# Fitting a nanobody to a DUF6916 domain

A phenylalanine on a beta strand, with valine, isoleucine and proline nearby and a polar loop alongside, marked the binding site on this DUF6916 domain-containing protein from Alphaproteobacteria. None of the nanobodies described here was made or assayed; their structures and binding outcomes were all computed.

Target sequence: MTDLSTLVLDSFAPHVGTAFVLEHPEVQETFTLVDATALSSHDHPMKKRDPFSLFFHGSRTDIQFNQQILPLKHEVMGELEIFVVPIARNDDGTIRYQAVFN

Starting nanobody: QVQLQESGGGLVQAGGSLRLSCAASGNISSFAAVGWYRQAPGKEREFVAGIYEENTLYADSVKGRFTISRDNAKNTVYLQMNSLKPEDTAVYYCAANYRYSLVDYWGQGTQVTVSS

Folding the sequences together gives this model.
Amino acid sequence: MTDLSTLVLDSFAPHVGTAFVLEHPEVQETFTLVDATALSSHDHPMKKRDPFSLFFHGSRTDIQFNQQILPLKHEVMGELEIFVVPIARNDDGTIRYQAVFN
Amino acid sequence: QVQLQESGGGLVQAGGSLRLSCAASGNISSFAAVGWYRQAPGKEREFVAGIYEENTLYADSVKGRFTISRDNAKNTVYLQMNSLKPEDTAVYYCAANYRYSLVDYWGQGTQVTVSS
């Protein structure tokens, strides 16, 4: 199990364009990482990592995952549990999701 | 079984503020993820804000104006809405989800109307 507290923007940036597969016994879905972007820097000396956002697109047009922690598997990064929110519906009917790492 | 009750909606002038509450009854865990959604007439229900533990996320249209927060002792999630605009007029719903569950629990909704 990957410790999410050690991940930084550069952990994900090489994997933009790749699939993160939902691990669920009944529901099939694949999330494509479509963007990874820095957020504003923190100047606090005992601070957690520099914050960043990830953006995913789902593959289905008939399901929306509301705010929740998704158990995802990536072929290089392994198993990750990522909190996401559904921020928009794309033109093709798929959903755009955001995760923020602080 | 979790039940959610929204309150705090109403009529307010543009530029004004409202605070919505989402109170949970039953066995809701303090670790449940909670979100606010809104639906204006003729439009799809859209995400407004979400919270899980200390992590908060907002739709772009409300960033800087709305703040989501959680009071674990009261099992209640709040949406502080400042600098309200007529386009914020909608029925606001809260939704809760548990880790590893894809079944959402929804409230009945509360109307927010922002007059110009």
């Amino acid at each position: 199990m990957t410790d999410l507290s050690t991940l930084v923007l550069d952990s994900f940036a090489p994997h933009v364009g790749t699939a993160f597969v939902l691990e669920h016994p009944e529901v099939q879905e694949t999330f494509t990482l479509v963007d990874a972007t820095a957020l504003s820097s923190h100047d606090h000396p005992m601070k957690k990592r520099d914050p960043f956002s990830l953006f995913f697109h789902g593959s289905r047009t008939d399901i929306q995952f509301n705010q929740q922690i998704l158990p995802l598997k990536h072929e290089v990064m392994g198993e990750l549990e990522i909190f996401v929110v559904p921020i928009a519906r794309n033109d093709d009917g798929t959903i755009r999701y955001q995760a923020v790492f602080n | 079984q979790v039940q959610l009750q929204e309150s705090g909606g109403g009529l307010v002038q543009a530029g004004g503020s409202l605070r919505l509450s989402c109170a949970a009854s039953g066995n809701i865990s303090s670790f449940a993820a909670v979100g606010w959604y809104r639906q204006a007439p003729g439009k799809e229900r859209e995400f407004v804000a979400g919270i899980y533990e200390e992590n908060t996320l907002y739709a772009d249209s409300v960033k800087g104006r709305f703040t989501i927060s959680r009071d674990n002792a009261k099992n209640t999630v709040y949406l502080q809405m400042n600098s309200l605009k007529p386009e914020d007029t909608a029925v606001y719903y809260c939704a809760a989800n548990y880790r590893y569950s894809l079944v959402d629990y929804w409230g009945q909704g509360t109307q927010v109307t922002v007059s110009s």

Numbering runs sequentially along each chain, without an antibody scheme, and residues belong to the nanobody unless assigned to the target. Initially, CDR2 covered target Phe83, CDR3 reached target Phe65, Asn66 and Glu81, and framework residues lay against target Pro86 and its surroundings. Each round mutated the parent sequence, meaning the best design up to that point.

## CDR3 and the target's loops

Round 1 introduced L102W and D104Y in CDR3, and predicted affinity fell sharply. Leu102 had rested against target His24, Val27 and Phe65, while Asp104 had hydrogen-bonded to target Asn66. The variant could not be placed reliably. Two large rings may have crowded these loops, although their separate effects remained unknown.

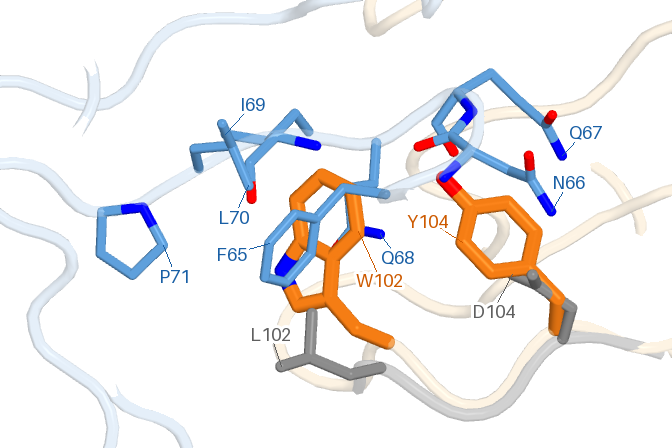
L102W and D104Y overlaid on the parent pose beside target Phe65 through Pro71, with old side chains gray, new ones orange and target residues blue. Only one of the repeated predictions is pictured each time, with dashes for its possible hydrogen bonds; the discussion ignores those that don't recur across predictions.

## CDR2 and the strands around target Phe83

Round 2 paired L57M with Y58T in CDR2 and came out ahead in the prediction. Like leucine, Met57 touched target Phe83, Val85, Ala99 and Val100, but it exchanged target Gln98 for Val84, and Ala33 lost contact with target Phe83. Neither residue at position 58 made a steady contact. Flexible methionine plausibly suited the nonpolar strands, though its effect was not isolated. Both mutations entered the parent sequence.

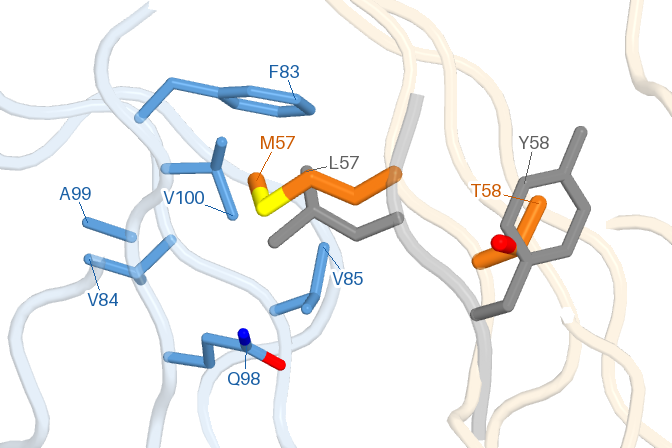
L57M and Y58T beside target Phe83, Val84, Val85 and Gln98.

In round 3, Y52R in CDR2 and A95V in CDR3 made the modelled interaction much weaker. Tyr52 had covered target Ile69 and Phe83, and the Ala95 backbone had bonded to target Gln67. No dependable complex emerged. Either a charge on the hydrophobic patch or extra bulk beside the backbone bond could have been responsible.

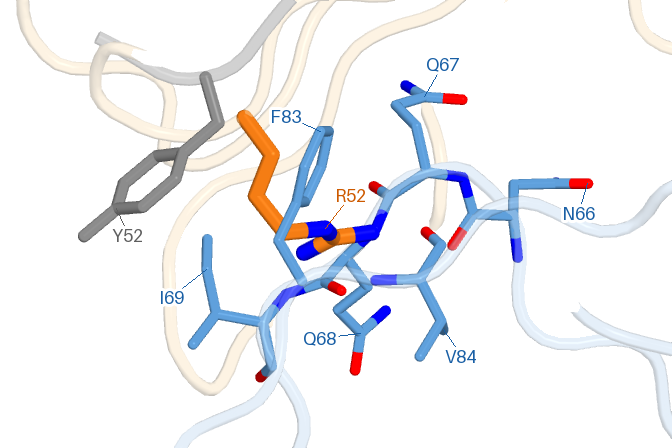
Y52R overlaid on the parent pose near target Ile69 and Phe83.

Round 4 tried M57D alone, and the variant was predicted to bind far more weakly. Methionine's packing across the target strands gave way to an uncertain pose. Aspartate is short and charged, and stripping water from it against this largely nonpolar surface was probably costly.

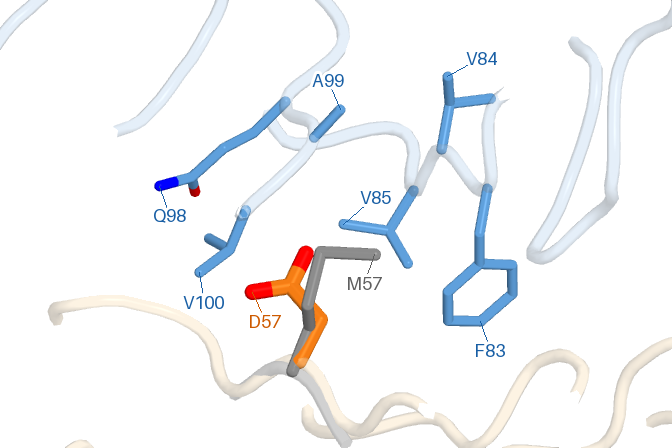
M57D superimposed on the parent pose near target Phe83, Val85 and Val100.

With M57F in round 5, predicted affinity fell. The ring kept target Phe83, Val85 and Val100 but lost Val84 and Ala99. Despite gains elsewhere, Arg99 lost its salt bridge to target Glu81, and Tyr100 left target Pro71. Hydrophobicity alone seemed insufficient, perhaps because a rigid ring shifted the whole fit. Met57 stayed.

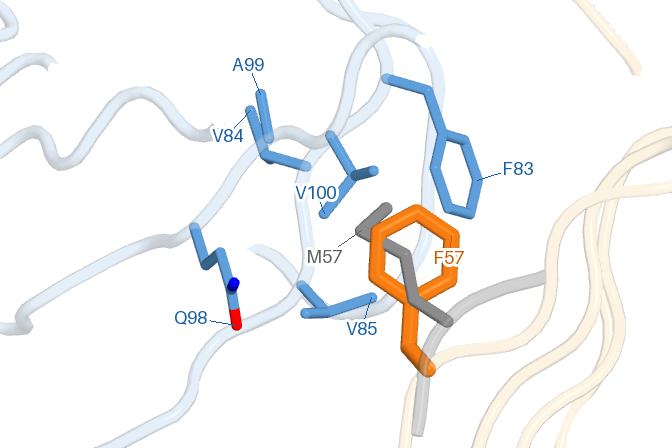
M57F beside target Phe83, Val85, Ala99 and Val100.

## The centre of the site and its flanks

Round 6 placed A33P in CDR1, and the modelled interaction got stronger. Alanine had touched only target Gln67, whereas proline also reached Gln68, Ile69 and Phe83. In CDR2, Asn55 gained packing against target Phe83 and a hydrogen bond to the target Val100 backbone, although Asn97 in CDR3 lost a bond to target Gln67. The compact ring probably filled spare space and may have stiffened the loop. Pro33 was carried forward.

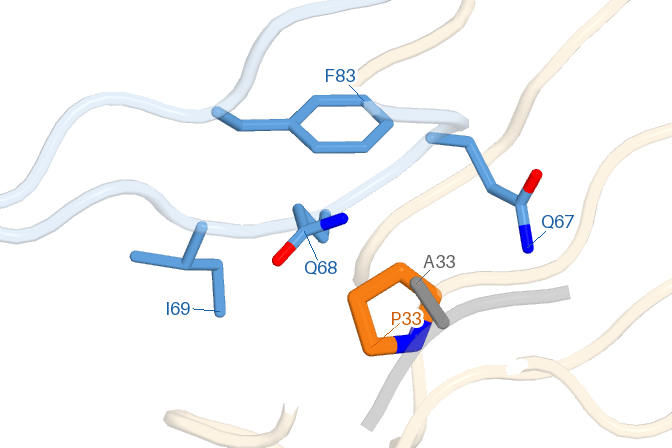
A33P among target Gln67, Gln68, Ile69 and Phe83.

The CDR3 mutation L102I, in round 7, came out behind in the prediction. Leucine had spanned target His24, Val27 and Phe65, while isoleucine retained only Phe65. The two are isomers, so branching nearer the backbone was the likely cause of the poorer fit.

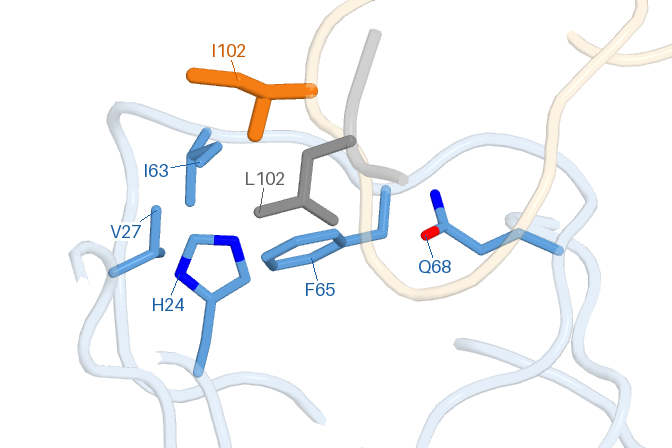
L102I near target His24, Val27 and Phe65.

Round 8 combined V34W in CDR1 with Y52S in CDR2, and predicted affinity dropped steeply. Val34 had only grazed target Gln67, while Tyr52 had lain against target Ile69 and Phe83. The variant had no trustworthy placement. Serine removed an aromatic surface and tryptophan may have disturbed the nanobody's own packing, so neither could be singled out.

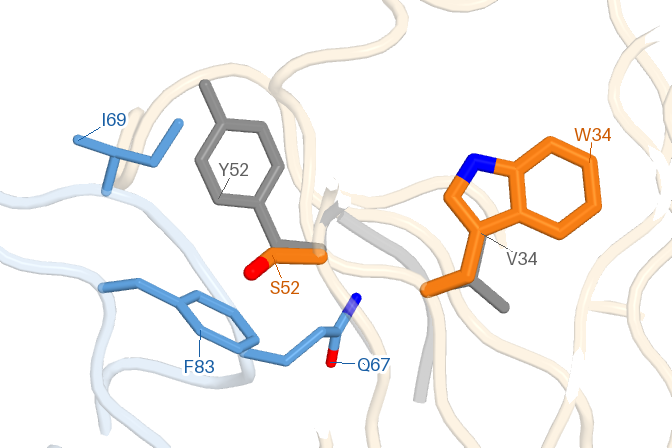
Y52S and V34W overlaid on the parent pose near target Gln67, Ile69 and Phe83.

## CDR2 and CDR3 on either side of the site

Round 9 brought M57Q in CDR2 and Y100N in CDR3, and this design was predicted to bind more tightly. Gln57 lost target Phe83 but kept Val85, Ala99 and Val100, and it hydrogen-bonded to target Gln98. Like methionine, glutamine is long, flexible and uncharged.

Tyr100 had simply leaned on target Pro71. Asn100 kept that contact, added target His24 and bonded to the target Glu23 backbone, while its own backbone bonded to target His24, Gln68 and Ile69. Tyr98 also paired its backbone with that of target Ile69. The smaller residue may have let CDR3 settle closer, but the mutations were not separated. Both joined the parent sequence.

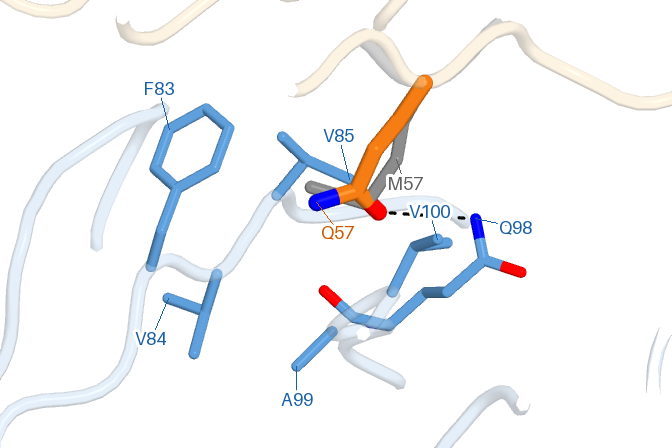
M57Q beside target Val85, Gln98, Ala99 and Val100.

T58Y in CDR2 and R99A in CDR3 put round 10 far behind in the prediction. Thr58 had merely brushed target Gln98, whereas Arg99 had lain along target Ile69 and Pro71 and formed a salt bridge with Glu81. No reliable pose remained. Losing arginine's reach and charge seemed the likelier cause.

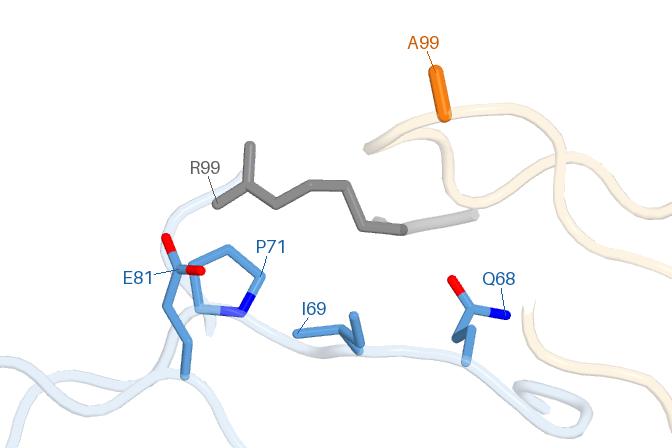
R99A overlaid on the parent pose near target Ile69, Pro71 and Glu81.

Round 11 paired T58Y with S101T in CDR3, and predicted affinity held about level. Position 58 still only skimmed target Gln98, and position 101 bonded to target Gln68 through its backbone, which either residue could supply. The parent sequence was kept. Tolerance of Tyr58 here strengthened the suspicion against R99A in the previous round.

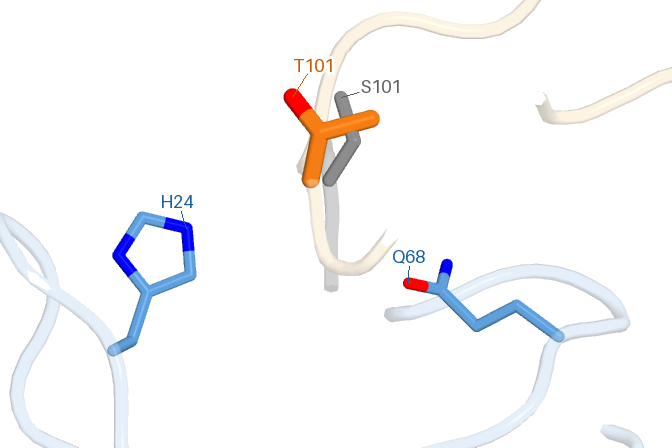
S101T beside target His24 and Gln68.

In round 12, E54D in CDR2 and Y98R in CDR3 left the modelled interaction essentially unchanged. Position 54 went from no steady contact to a faint one with target Lys48. Arg98 lacked tyrosine's backbone bond to target Ile69, while Pro33 gained one to target Gln67, possibly compensating. Neither mutation was retained.

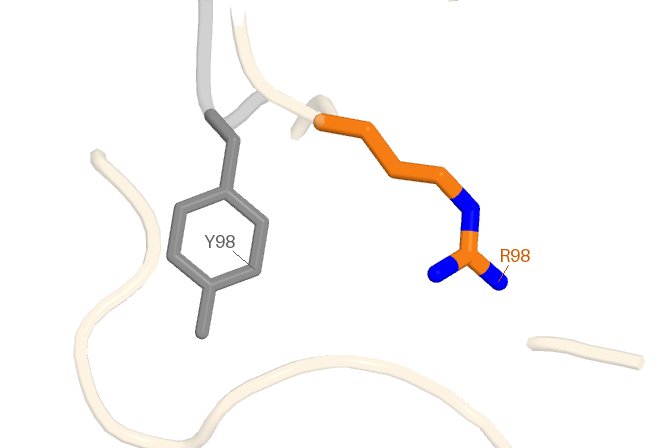
Y98R, with no target residue near enough to draw.

Round 13 combined E54D with S101T and roughly tied with the parent sequence in the prediction. Asp54 scarcely reached target Asn102, and Thr101 preserved the backbone bond to target Gln68. These conservative mutations apparently altered little that the target used, and they were set aside.

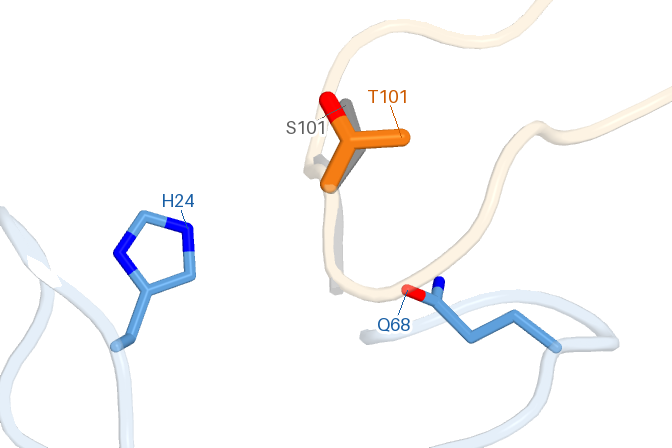
S101T with target His24 and Gln68.

For round 14, T58Y accompanied V103A in CDR3, and predicted affinity hardly moved. Position 103 made no persistent contact before or after, and position 58 remained marginal to target Gln98. A new bond from Gln57 to the target Phe83 backbone brought no evident benefit, and the parent sequence stood.

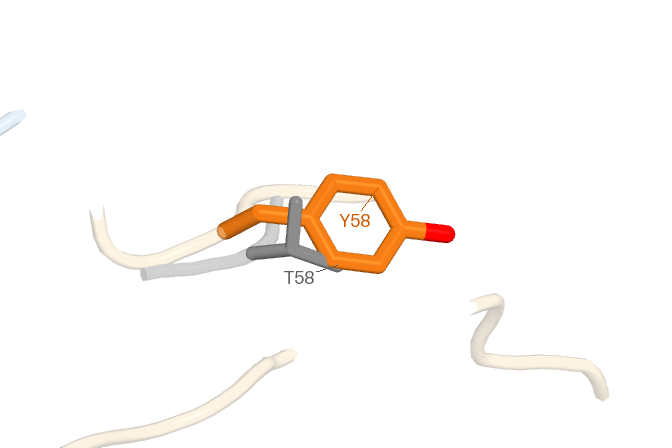
T58Y, with no target residue within drawing range.

Round 15 introduced A96G and N100D in CDR3, and the variant was predicted to bind more weakly. Position 96 still grazed target Gln67, but Asp100 kept none of asparagine's steady contacts, and Tyr98 lost its bond to target Ile69. Aspartate lacks the amide hydrogen-bond donor and may have been repelled near target Glu23. Glycine could also have loosened the loop.

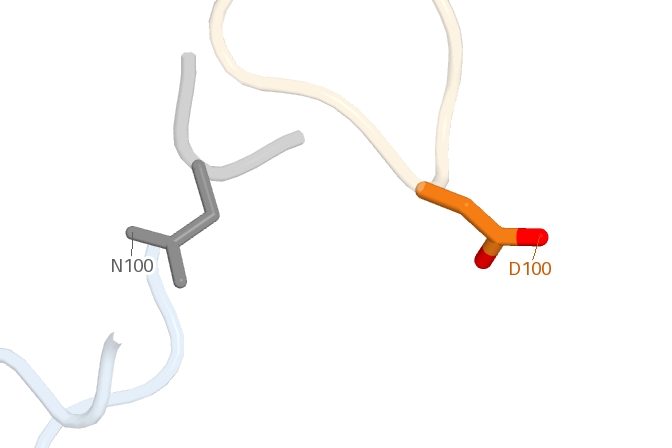
N100D with the parent laid onto the new pose and no target residue close enough to draw.

## Around target Asn66 and Val100

With N55D in CDR2 and D104N in CDR3, round 16 gave a weaker modelled interaction. Asp55 lost the bond to the target Val100 backbone and only brushed target Phe83. Asn104 still touched target Asn66 but no longer hydrogen-bonded to it. Swapping amides and acids preserves shape while changing charge and bonding, so either mutation could have contributed.

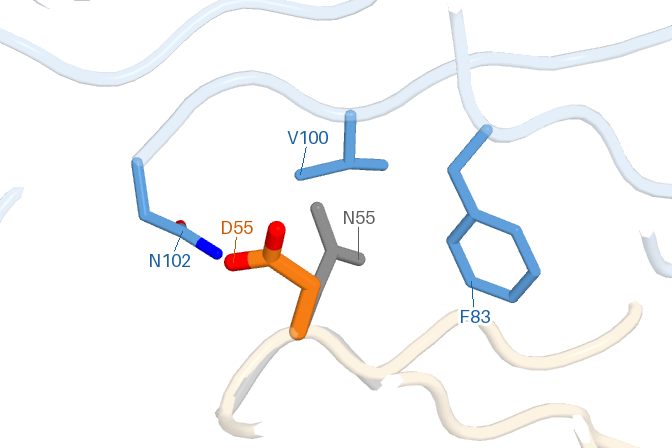
N55D near target Phe83, Val100 and Asn102.

Round 17 joined N97T to D104N, both in CDR3, with little change in predicted affinity. Thr97 traded packing against target Gln68 for contact with Asn66 and a bond to the target Gln67 backbone. This time Asn104 kept the bond to target Asn66, suggesting that the charge at 104 was dispensable and pointing tentatively to N55D in round 16. The parent sequence remained.

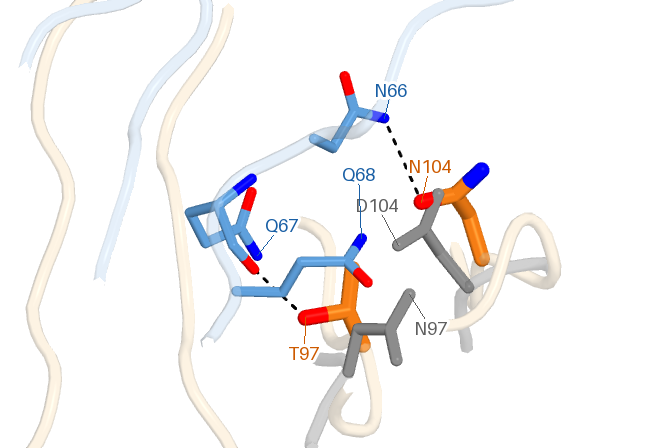
N97T and D104N beside target Asn66, Gln67 and Gln68.

In round 18, N97F alone made the modelled interaction far weaker. Asn97 had nestled against target Gln68, but the phenylalanine variant found no convincing pose. Since asparagine and threonine had both been accommodated, a large nonpolar ring probably fitted poorly along this polar stretch.

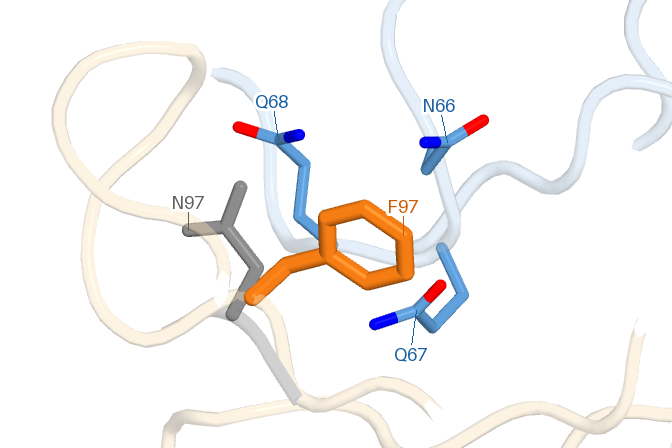
N97F overlaid on the parent pose near target Asn66, Gln67 and Gln68.

## The whole interface

The best design came from round 9 and was predicted to bind far more tightly than the starting nanobody, from which it differed by A33P, L57Q, Y58T and Y100N.

Final sequence: QVQLQESGGGLVQAGGSLRLSCAASGNISSFAPVGWYRQAPGKEREFVAGIYEENTQTADSVKGRFTISRDNAKNTVYLQMNSLKPEDTAVYYCAANYRNSLVDYWGQGTQVTVSS

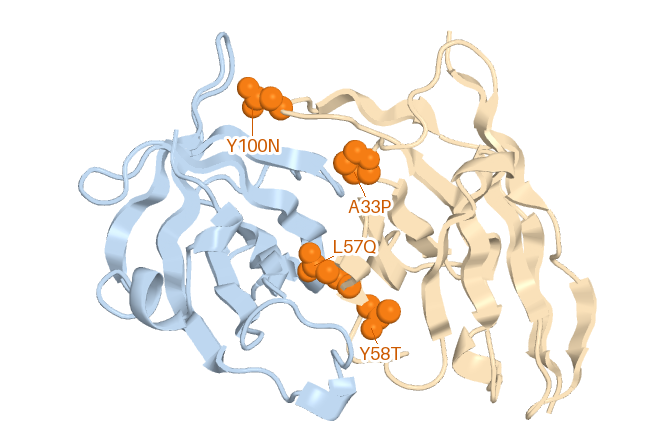
The final complex, with the target pale blue, the nanobody pale orange and side chains that differ from the start as orange spheres.

The predictions favored compact Pro33 and aromatic Tyr52 over target Ile69 and Phe83, with a flexible, uncharged side chain at 57 across the neighbouring strands. Around that centre they favored neutral amides at 55 and 100, Arg99 opposite target Glu81, a small polar residue at 97, leucine at 102 and a hydrogen-bonding partner for target Asn66 at 104. Several of these preferences were inferred from paired mutations. Framework Tyr37, Glu44 and Phe47 also carried contacts but were never varied, while positions 54, 58, 98, 101 and 103 tolerated the substitutions tried.

The predictions argued against aspartate or a rigid ring at 57, a bulky ring at 97 and isoleucine at 102. Less directly, they discouraged acids at 55 and 100, large aromatics together at 102 and 104, and the removal of Tyr52 or Arg99.